The target is ferrous iron transport protein A from Campylobacter: MNLTELDKDQKAILKSIDGEQSTKRRLRSFGLDVGSQIQIKQKSISDLNIELSSEFGLIALRKEEAQMIECEPIKQ

Our starting design is a 76-residue minibinder: SRRERLRALAREHAELFFKANPGISPELRAKLEEFLEQKVDEFLDNPEPPYPSYGDDEAAEFLIQRWAEEWLRAQQ

The predicted pose of the binder on its target:
């Protein structure tokens, strides 16, 4: 599933990061990579952006960027 | 034009926020719009943003969302 399919406060592990190299570099600059754990903090009221937390801090992504990131929810 | 974009975002957020909170009077909606536009101006006039990642428009939307939530708490 991709990051946009998570609800507020759900945690997940990143499985793949697809999309443009500039997007991958931006995520890596925040310390995100495959295997990172994140938690959804907010979804914008406009439904255009998603805010997540990681061990390195808060990160805002466009919905289009989040759609290119596959993840596995942490429920087990 | 960044000022124009962020002011427009603040007005759009106020409308969405008011729609999500139908008990808020029309007078308070106008106050929310004025408050958010003032916060946008203060943010753009202040060279030291509170958060390095909030140089992006995506992050700016979450700043506006937090300002509206703080404003709502102050009304209670």
């Amino acid at each position: 599933m991709n990051l946009t399919e998570l609800d507020k406060d759900q945690k997940a592990i990143l499985k793949s990061i697809d999309g443009e190299q500039s997007t991958k570099r931006r995520l890596r600059s925040f310390g995100l990579d495959v295997g990172s754990q994140i938690q959804i903090k907010q979804k914008s009221i406009s439904d255009l952006n998603i805010e997540l937390s990681s061990e390195f801090g808060l990160i805002a992504l466009r919905k289009e960027e989040a759609q290119m990131i596959e993840c596995e929810p942490i429920k087990q | 034009s960044r000022r124009e974009r962020l002011r427009a975002l603040a007005r759009e957020h106020a409308e969405l926020f008011f729609k999500a909170n139908p008990g808020i009077s029309p007078e308070l909606r106008a106050k929310l719009e004025e408050f958010l536009e003032q916060k946008v101006d203060e943010f753009l006039d202040n060279p030291e943003p509170p958060y390095p990642s909030y140089g992006d428009d995506e992050a700016a939307e979450f700043l506006i969302q937090r300002w509206a939530e703080e404003w709502l708490r102050a009304q209670q």

The site spreads across the target's strands and adjoining loops. On the target, Ile45 offers a hydrophobic foothold, Ser44, Ser46 and Asn49 form a polar cluster, and Glu51 brings a negative charge. The binder meets this surface mainly with helix 3, helped by helix 1. Every structure and binding effect we discuss is computed rather than measured.

## Mutant 1

We begin with binder swaps L16W, Y51L, E61Q and R66N. The original residues touch, respectively, the target's Ile45 and Ser46, its Leu58, its polar cluster and its Glu51. Predicted affinity decreases sharply, and no reliable pose emerges. Losing the charges at binder positions 61 and 66 may be responsible, but we cannot separate the swaps.

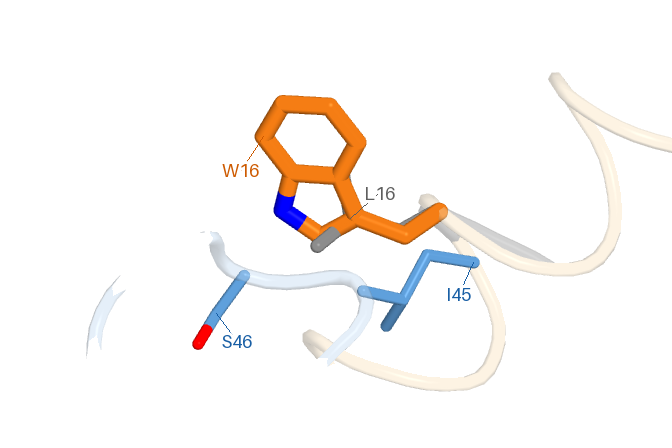
L16W overlaid on the earlier pose, with the old side chain gray, the new one orange, and target Ile45 and Ser46 blue. Only one of the repeated predictions is pictured each time, with dashes for its possible hydrogen bonds; only those that persist from model to model count as bonds in the text.

## Mutant 2

Next come L16Y, F17I and E61N. Binder Leu16 and Phe17 rest against target Ile45, while Glu61 hydrogen-bonds to the polar cluster. The predicted effect is strongly negative, leaving the binder's placement uncertain. Both the packing and the hydrogen bonding could be disturbed.

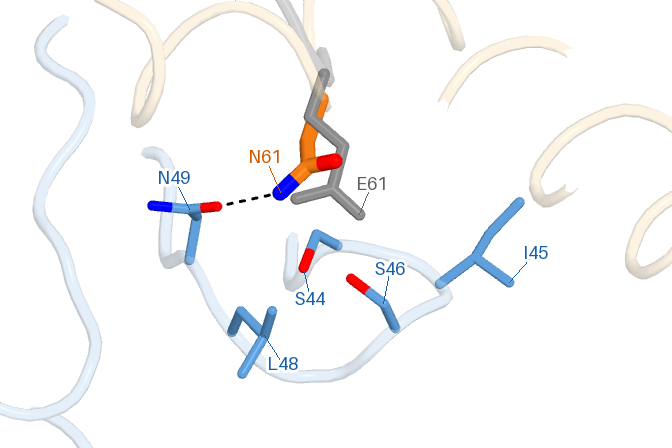
E61N beside target Ser44, Ser46 and Asn49.

## Mutant 3

Now consider Y54F, E61K, F62Y and E69G. In the binder, Tyr54 has no steady partner, Glu61 engages the cluster, Phe62 lies across the target's strands, and Glu69 grazes target Gln42. This set is predicted to diminish binding greatly. No convincing complex forms, perhaps partly because lysine cannot accept hydrogen bonds as glutamate does.

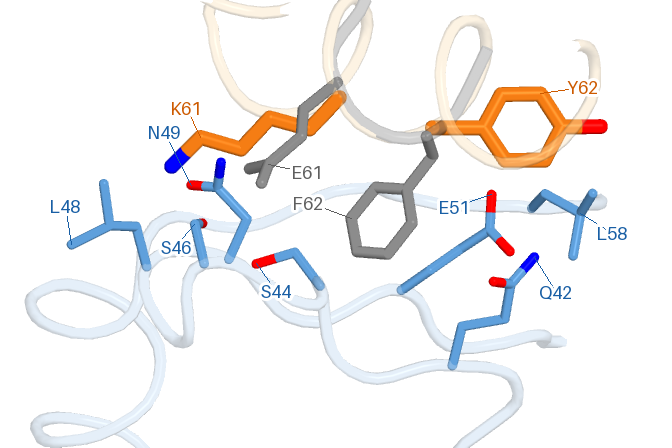
F62Y and E61K overlaid on the earlier pose, near target Ser44, Asn49 and Glu51.

## Mutant 4

Here we have L16I, D56E, E58Q and E69G. Binder Asp56 and Glu58 form salt bridges with target Arg26 and Arg62, while Leu16 meets target Ile45 and Glu69 brushes target Gln42. Predicted affinity decreases steeply. Without a trustworthy pose we cannot trace the cause, and the starting design stays.

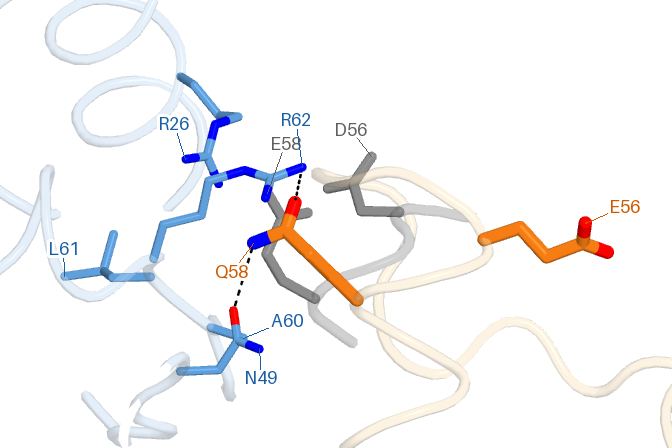
E58Q and D56E with target Arg26 and Arg62.

## Mutant 5

Take H13T, E34A, Y51Q and P52S. Binder His13 touches target Ile45 and Tyr51 touches target Leu58, while the other two lack steady contacts. The combination is predicted to boost binding and becomes the best design so far. None of the new residues holds onto the target, although binder Gln65 now leans on target Ile45. The contacts do not clearly explain the gain.

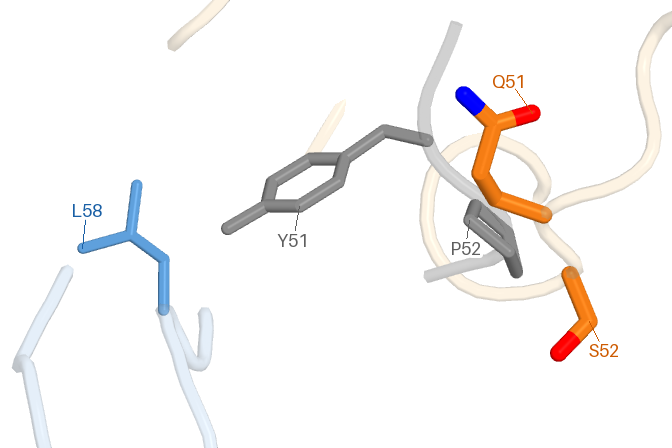
P52S and Y51Q with target Leu58.

## Mutant 6

On that background come F17I, E58G, E61L and Q65L. Binder Phe17 meets target Ile45, Glu58 pairs with target Arg26 and Arg62, Glu61 engages the cluster, and Gln65 hydrogen-bonds to the backbone of target Ile45. We see a large negative predicted effect and no dependable pose. Removing so much polar bonding is a plausible cause.

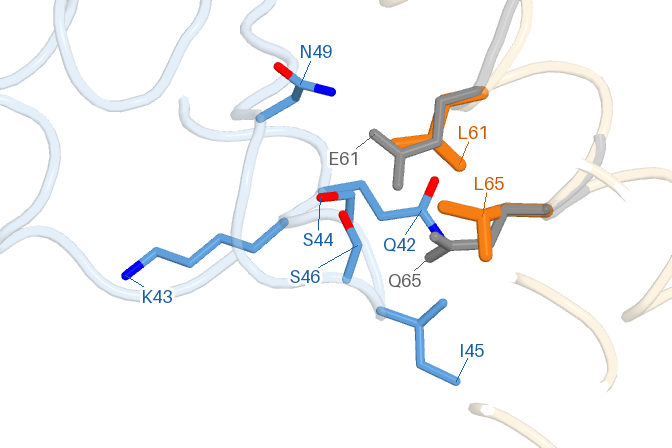
Q65L and E61L overlaid on the earlier pose, near target Ser44, Ile45 and Ser46.

## Mutant 7

A68M changes a helix 3 alanine that has no lasting target contact. Predicted affinity decreases. The methionine only skims target Ile45, and binder Glu61 gains a hydrogen bond to the backbone of target Ser46. Neither change accounts for the loss.

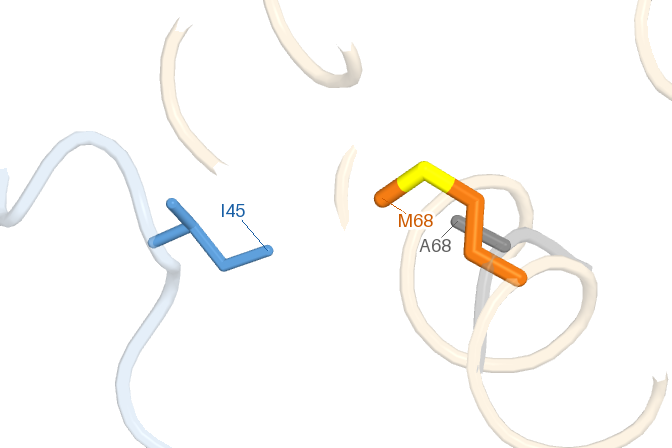
A68M beside target Ile45.

## Mutant 8

E61D, F62I and Q65T all shrink side chains in helix 3. The old residues engage the target's polar cluster, its strands, and its Ser44 and Ile45, respectively. Predicted affinity increases, so we carry all three forward.

Binder Asp61 keeps the cluster's hydrogen bonds, Ile62 covers a smaller patch of strand, and Thr65 still bonds to the backbone of target Ile45. Elsewhere, binder Glu69 gains a salt bridge to target Lys8, and Ser52 meets target Leu58. Smaller side chains may let the helix settle closer while preserving its chemistry.

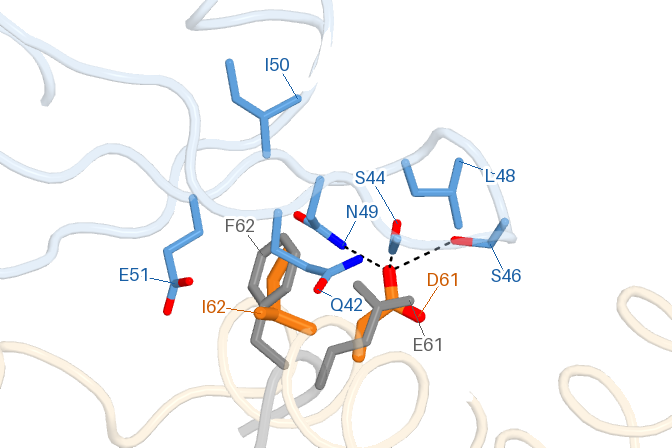
F62I and E61D among target Ser44, Ser46, Asn49 and Glu51.

## Mutant 9

Now we add L16E, F17Y, E58Q and R66M. Binder Leu16 and Phe17 cover target Ile45, while Glu58 and Arg66 pair with target Arg62 and Glu51. These swaps are predicted to diminish binding severely, and the pose is unresolved. Charge beside a hydrophobic patch and lost salt bridges could both contribute.

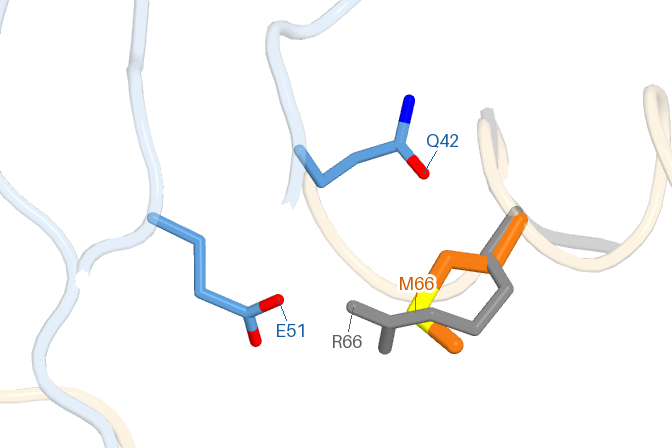
R66M overlaid on the earlier pose, near target Gln42 and Glu51.

## Mutant 10

What about T13L, E33L, D56E and E58V? Binder Thr13 by now touches target Ile45, and Glu58 contacts target Asn49 and Arg62. Binder Glu33 and Asp56 have no steady partners. The predicted effect is positive, giving a new best design so far.

Binder Leu13 lies against target Ile45 and Ser46, and Val58 keeps target Asn49 but gives up the salt bridge. Binder Thr65 gains packing on target Ile45, while Ser52 and Ile62 lose some contact. Better hydrophobic cover of Ile45 may outweigh those losses, though no swap is isolated.

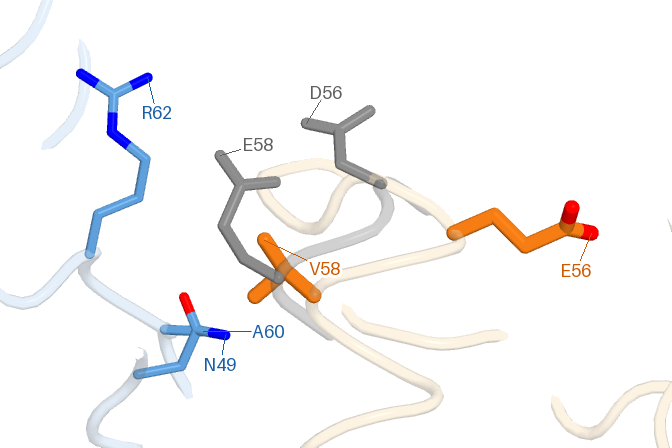
E58V and D56E with target Asn49, Ala60 and Arg62.

## Mutant 11

We turn to L16T, Q51L, D61I and R66K. The old residues contact, in order, the target's Ile45 and Ser46, its Leu58, its polar cluster and its Glu51. Predicted affinity decreases greatly, with no credible placement. One suspect is the isoleucine, whose side chain cannot hydrogen-bond to the cluster.

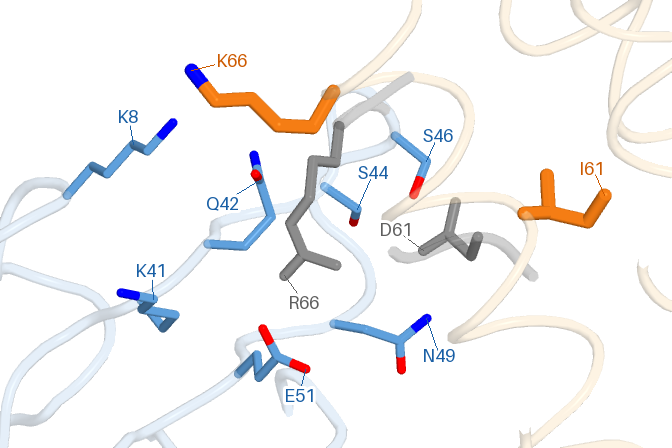
D61I and R66K overlaid on the earlier pose, near target Ser44, Asn49 and Glu51.

## Mutant 12

E69G replaces a glutamate that pairs with target Lys8 and hydrogen-bonds to target Gln42. The swap is predicted to diminish binding. Glycine makes neither contact, and new contacts from binder Pro50, Gln51 and Ile62 apparently do not compensate. Glycine may also loosen the helix.

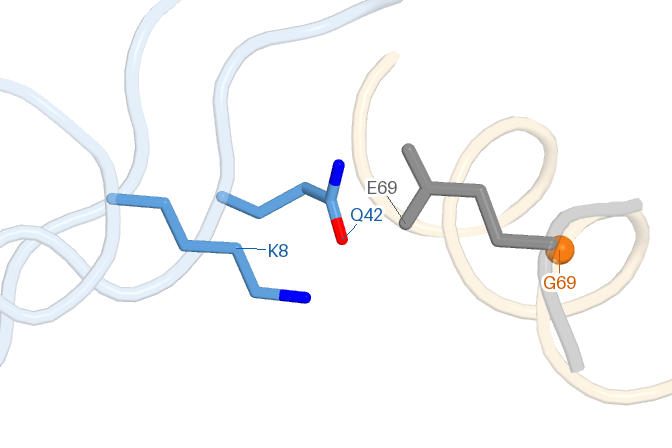
E69G beside target Lys8 and Gln42.

## Mutant 13

This mutant combines Q51M, D61P, I62K and E69L. The original side chains reach the target's Leu58, polar cluster, strands and Lys8, respectively. The predicted effect is heavily negative, and no clear pose remains. Proline could distort helix 3, and lysine puts a charge where nonpolar side chains have fitted.

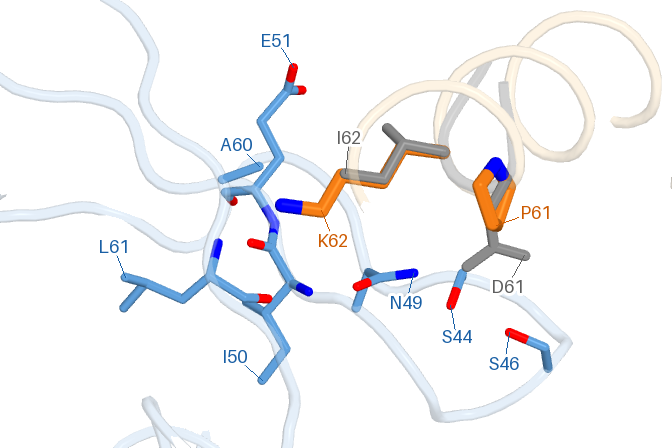
I62K and D61P overlaid on the earlier pose, near target Ser44, Asn49 and Glu51.

## Mutant 14

R66L changes only the arginine that forms a salt bridge with target Glu51. Predicted affinity decreases sharply, and the binder cannot be placed reliably. Because this swap stands alone, it suggests that the charge pair is an anchor that leucine cannot replace.

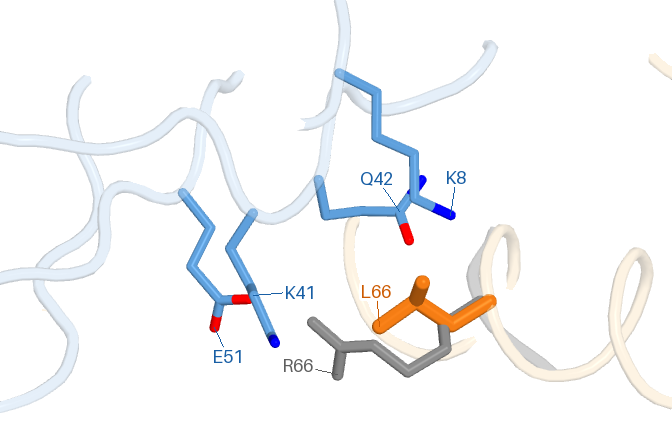
R66L overlaid on the earlier pose, near target Gln42 and Glu51.

## Mutant 15

L6H alters a helix 1 leucine with no steady target contact. Predicted affinity increases, and we keep the swap. The histidine also stays clear of the target. Binder Ile62 regains target Ile50 and Leu16 loses target Ser46, but these shifts offer no clear explanation.

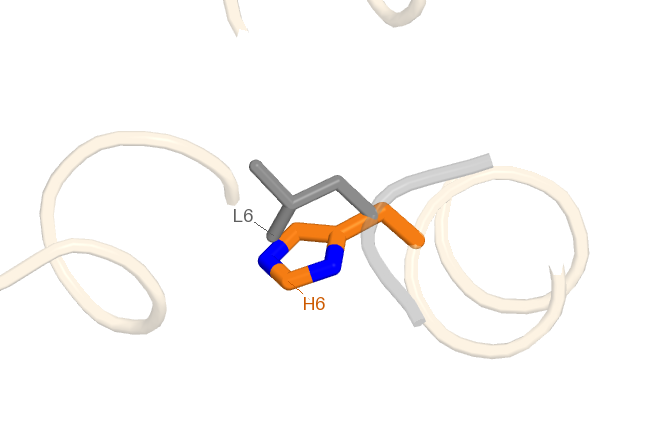
L6H, with no target residue close enough to draw.

## Mutant 16

Next are V58L, D61Q, T65M and R66H. These positions currently engage the target's Asn49, its polar cluster, its Ser44 and Ile45, and its Gln42 and Glu51. Together they are predicted to diminish binding drastically, leaving no reliable complex. Losing binder Asp61 and Arg66 probably contributes.

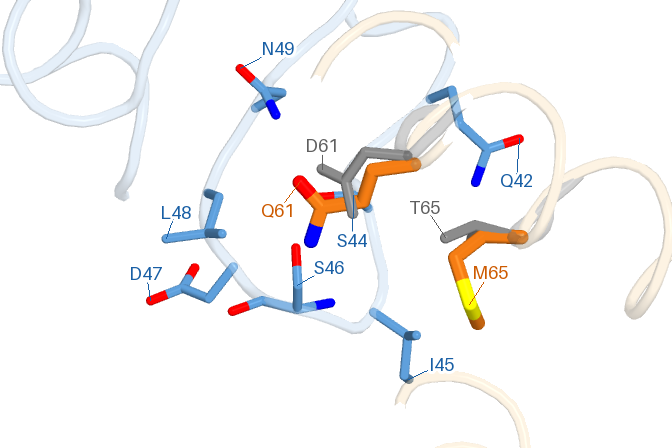
D61Q and T65M overlaid on the earlier pose, near target Ser44, Ile45, Ser46 and Asn49.

## Mutant 17

D61S exchanges the aspartate bonded to target Ser44, Ser46 and Asn49 for another small polar residue. The predicted effect is strongly negative, with an uncertain pose. A short, neutral hydroxyl probably cannot reproduce the carboxylate's hydrogen-bond network.

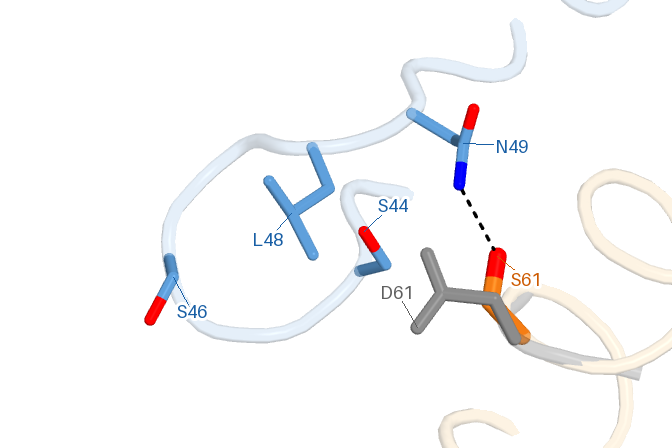
D61S beside target Ser44, Ser46 and Asn49.

## What this target wants

Mutant 15, which inherits from mutants 5, 8 and 10, is best overall, with predicted affinity far above the start and a confidently modelled interface: SRRERHRALARELAELFFKANPGISPELRAKLLAFLEQKVDEFLDNPEPPQSSYGEDVAADILITRWAEEWLRAQQ

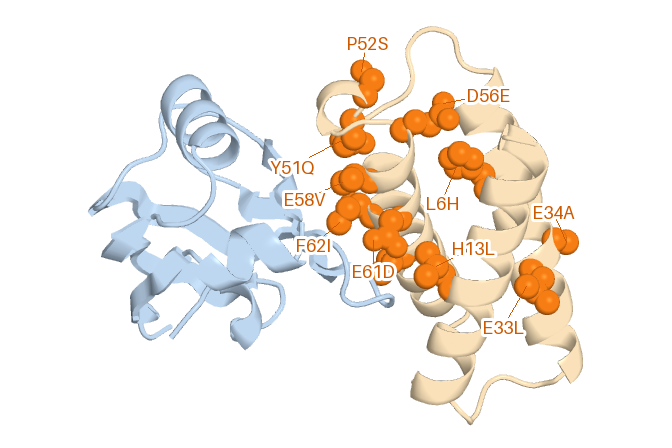
The final complex, with the target pale blue, the binder pale orange, and side chains that differ from the start as orange spheres.

The predictions favor a carboxylate at binder position 61, facing the target's polar cluster. Aspartate and glutamate both make those hydrogen bonds, and every mutant with anything else there fares far worse. They also favor binder Arg66 opposite target Glu51, and Glu69 opposite target Lys8 and Gln42. Single swaps support each of these preferences.

The evidence for the surrounding positions is less direct. The favored design covers target Ile45 with binder Leu13 and Leu16, bonds to its backbone through Thr65, and sets compact, nonpolar Val58 and Ile62 against the strands. Binder Tyr54, though unchanged, now hydrogen-bonds to target Glu51 and rests on target Leu58, Ile59 and Ala60.

Above all, the predictions argue against removing the acid at binder position 61, trading Arg66 for a nonpolar residue, or putting glycine at 69. The salt bridge to target Arg62, by contrast, appears dispensable.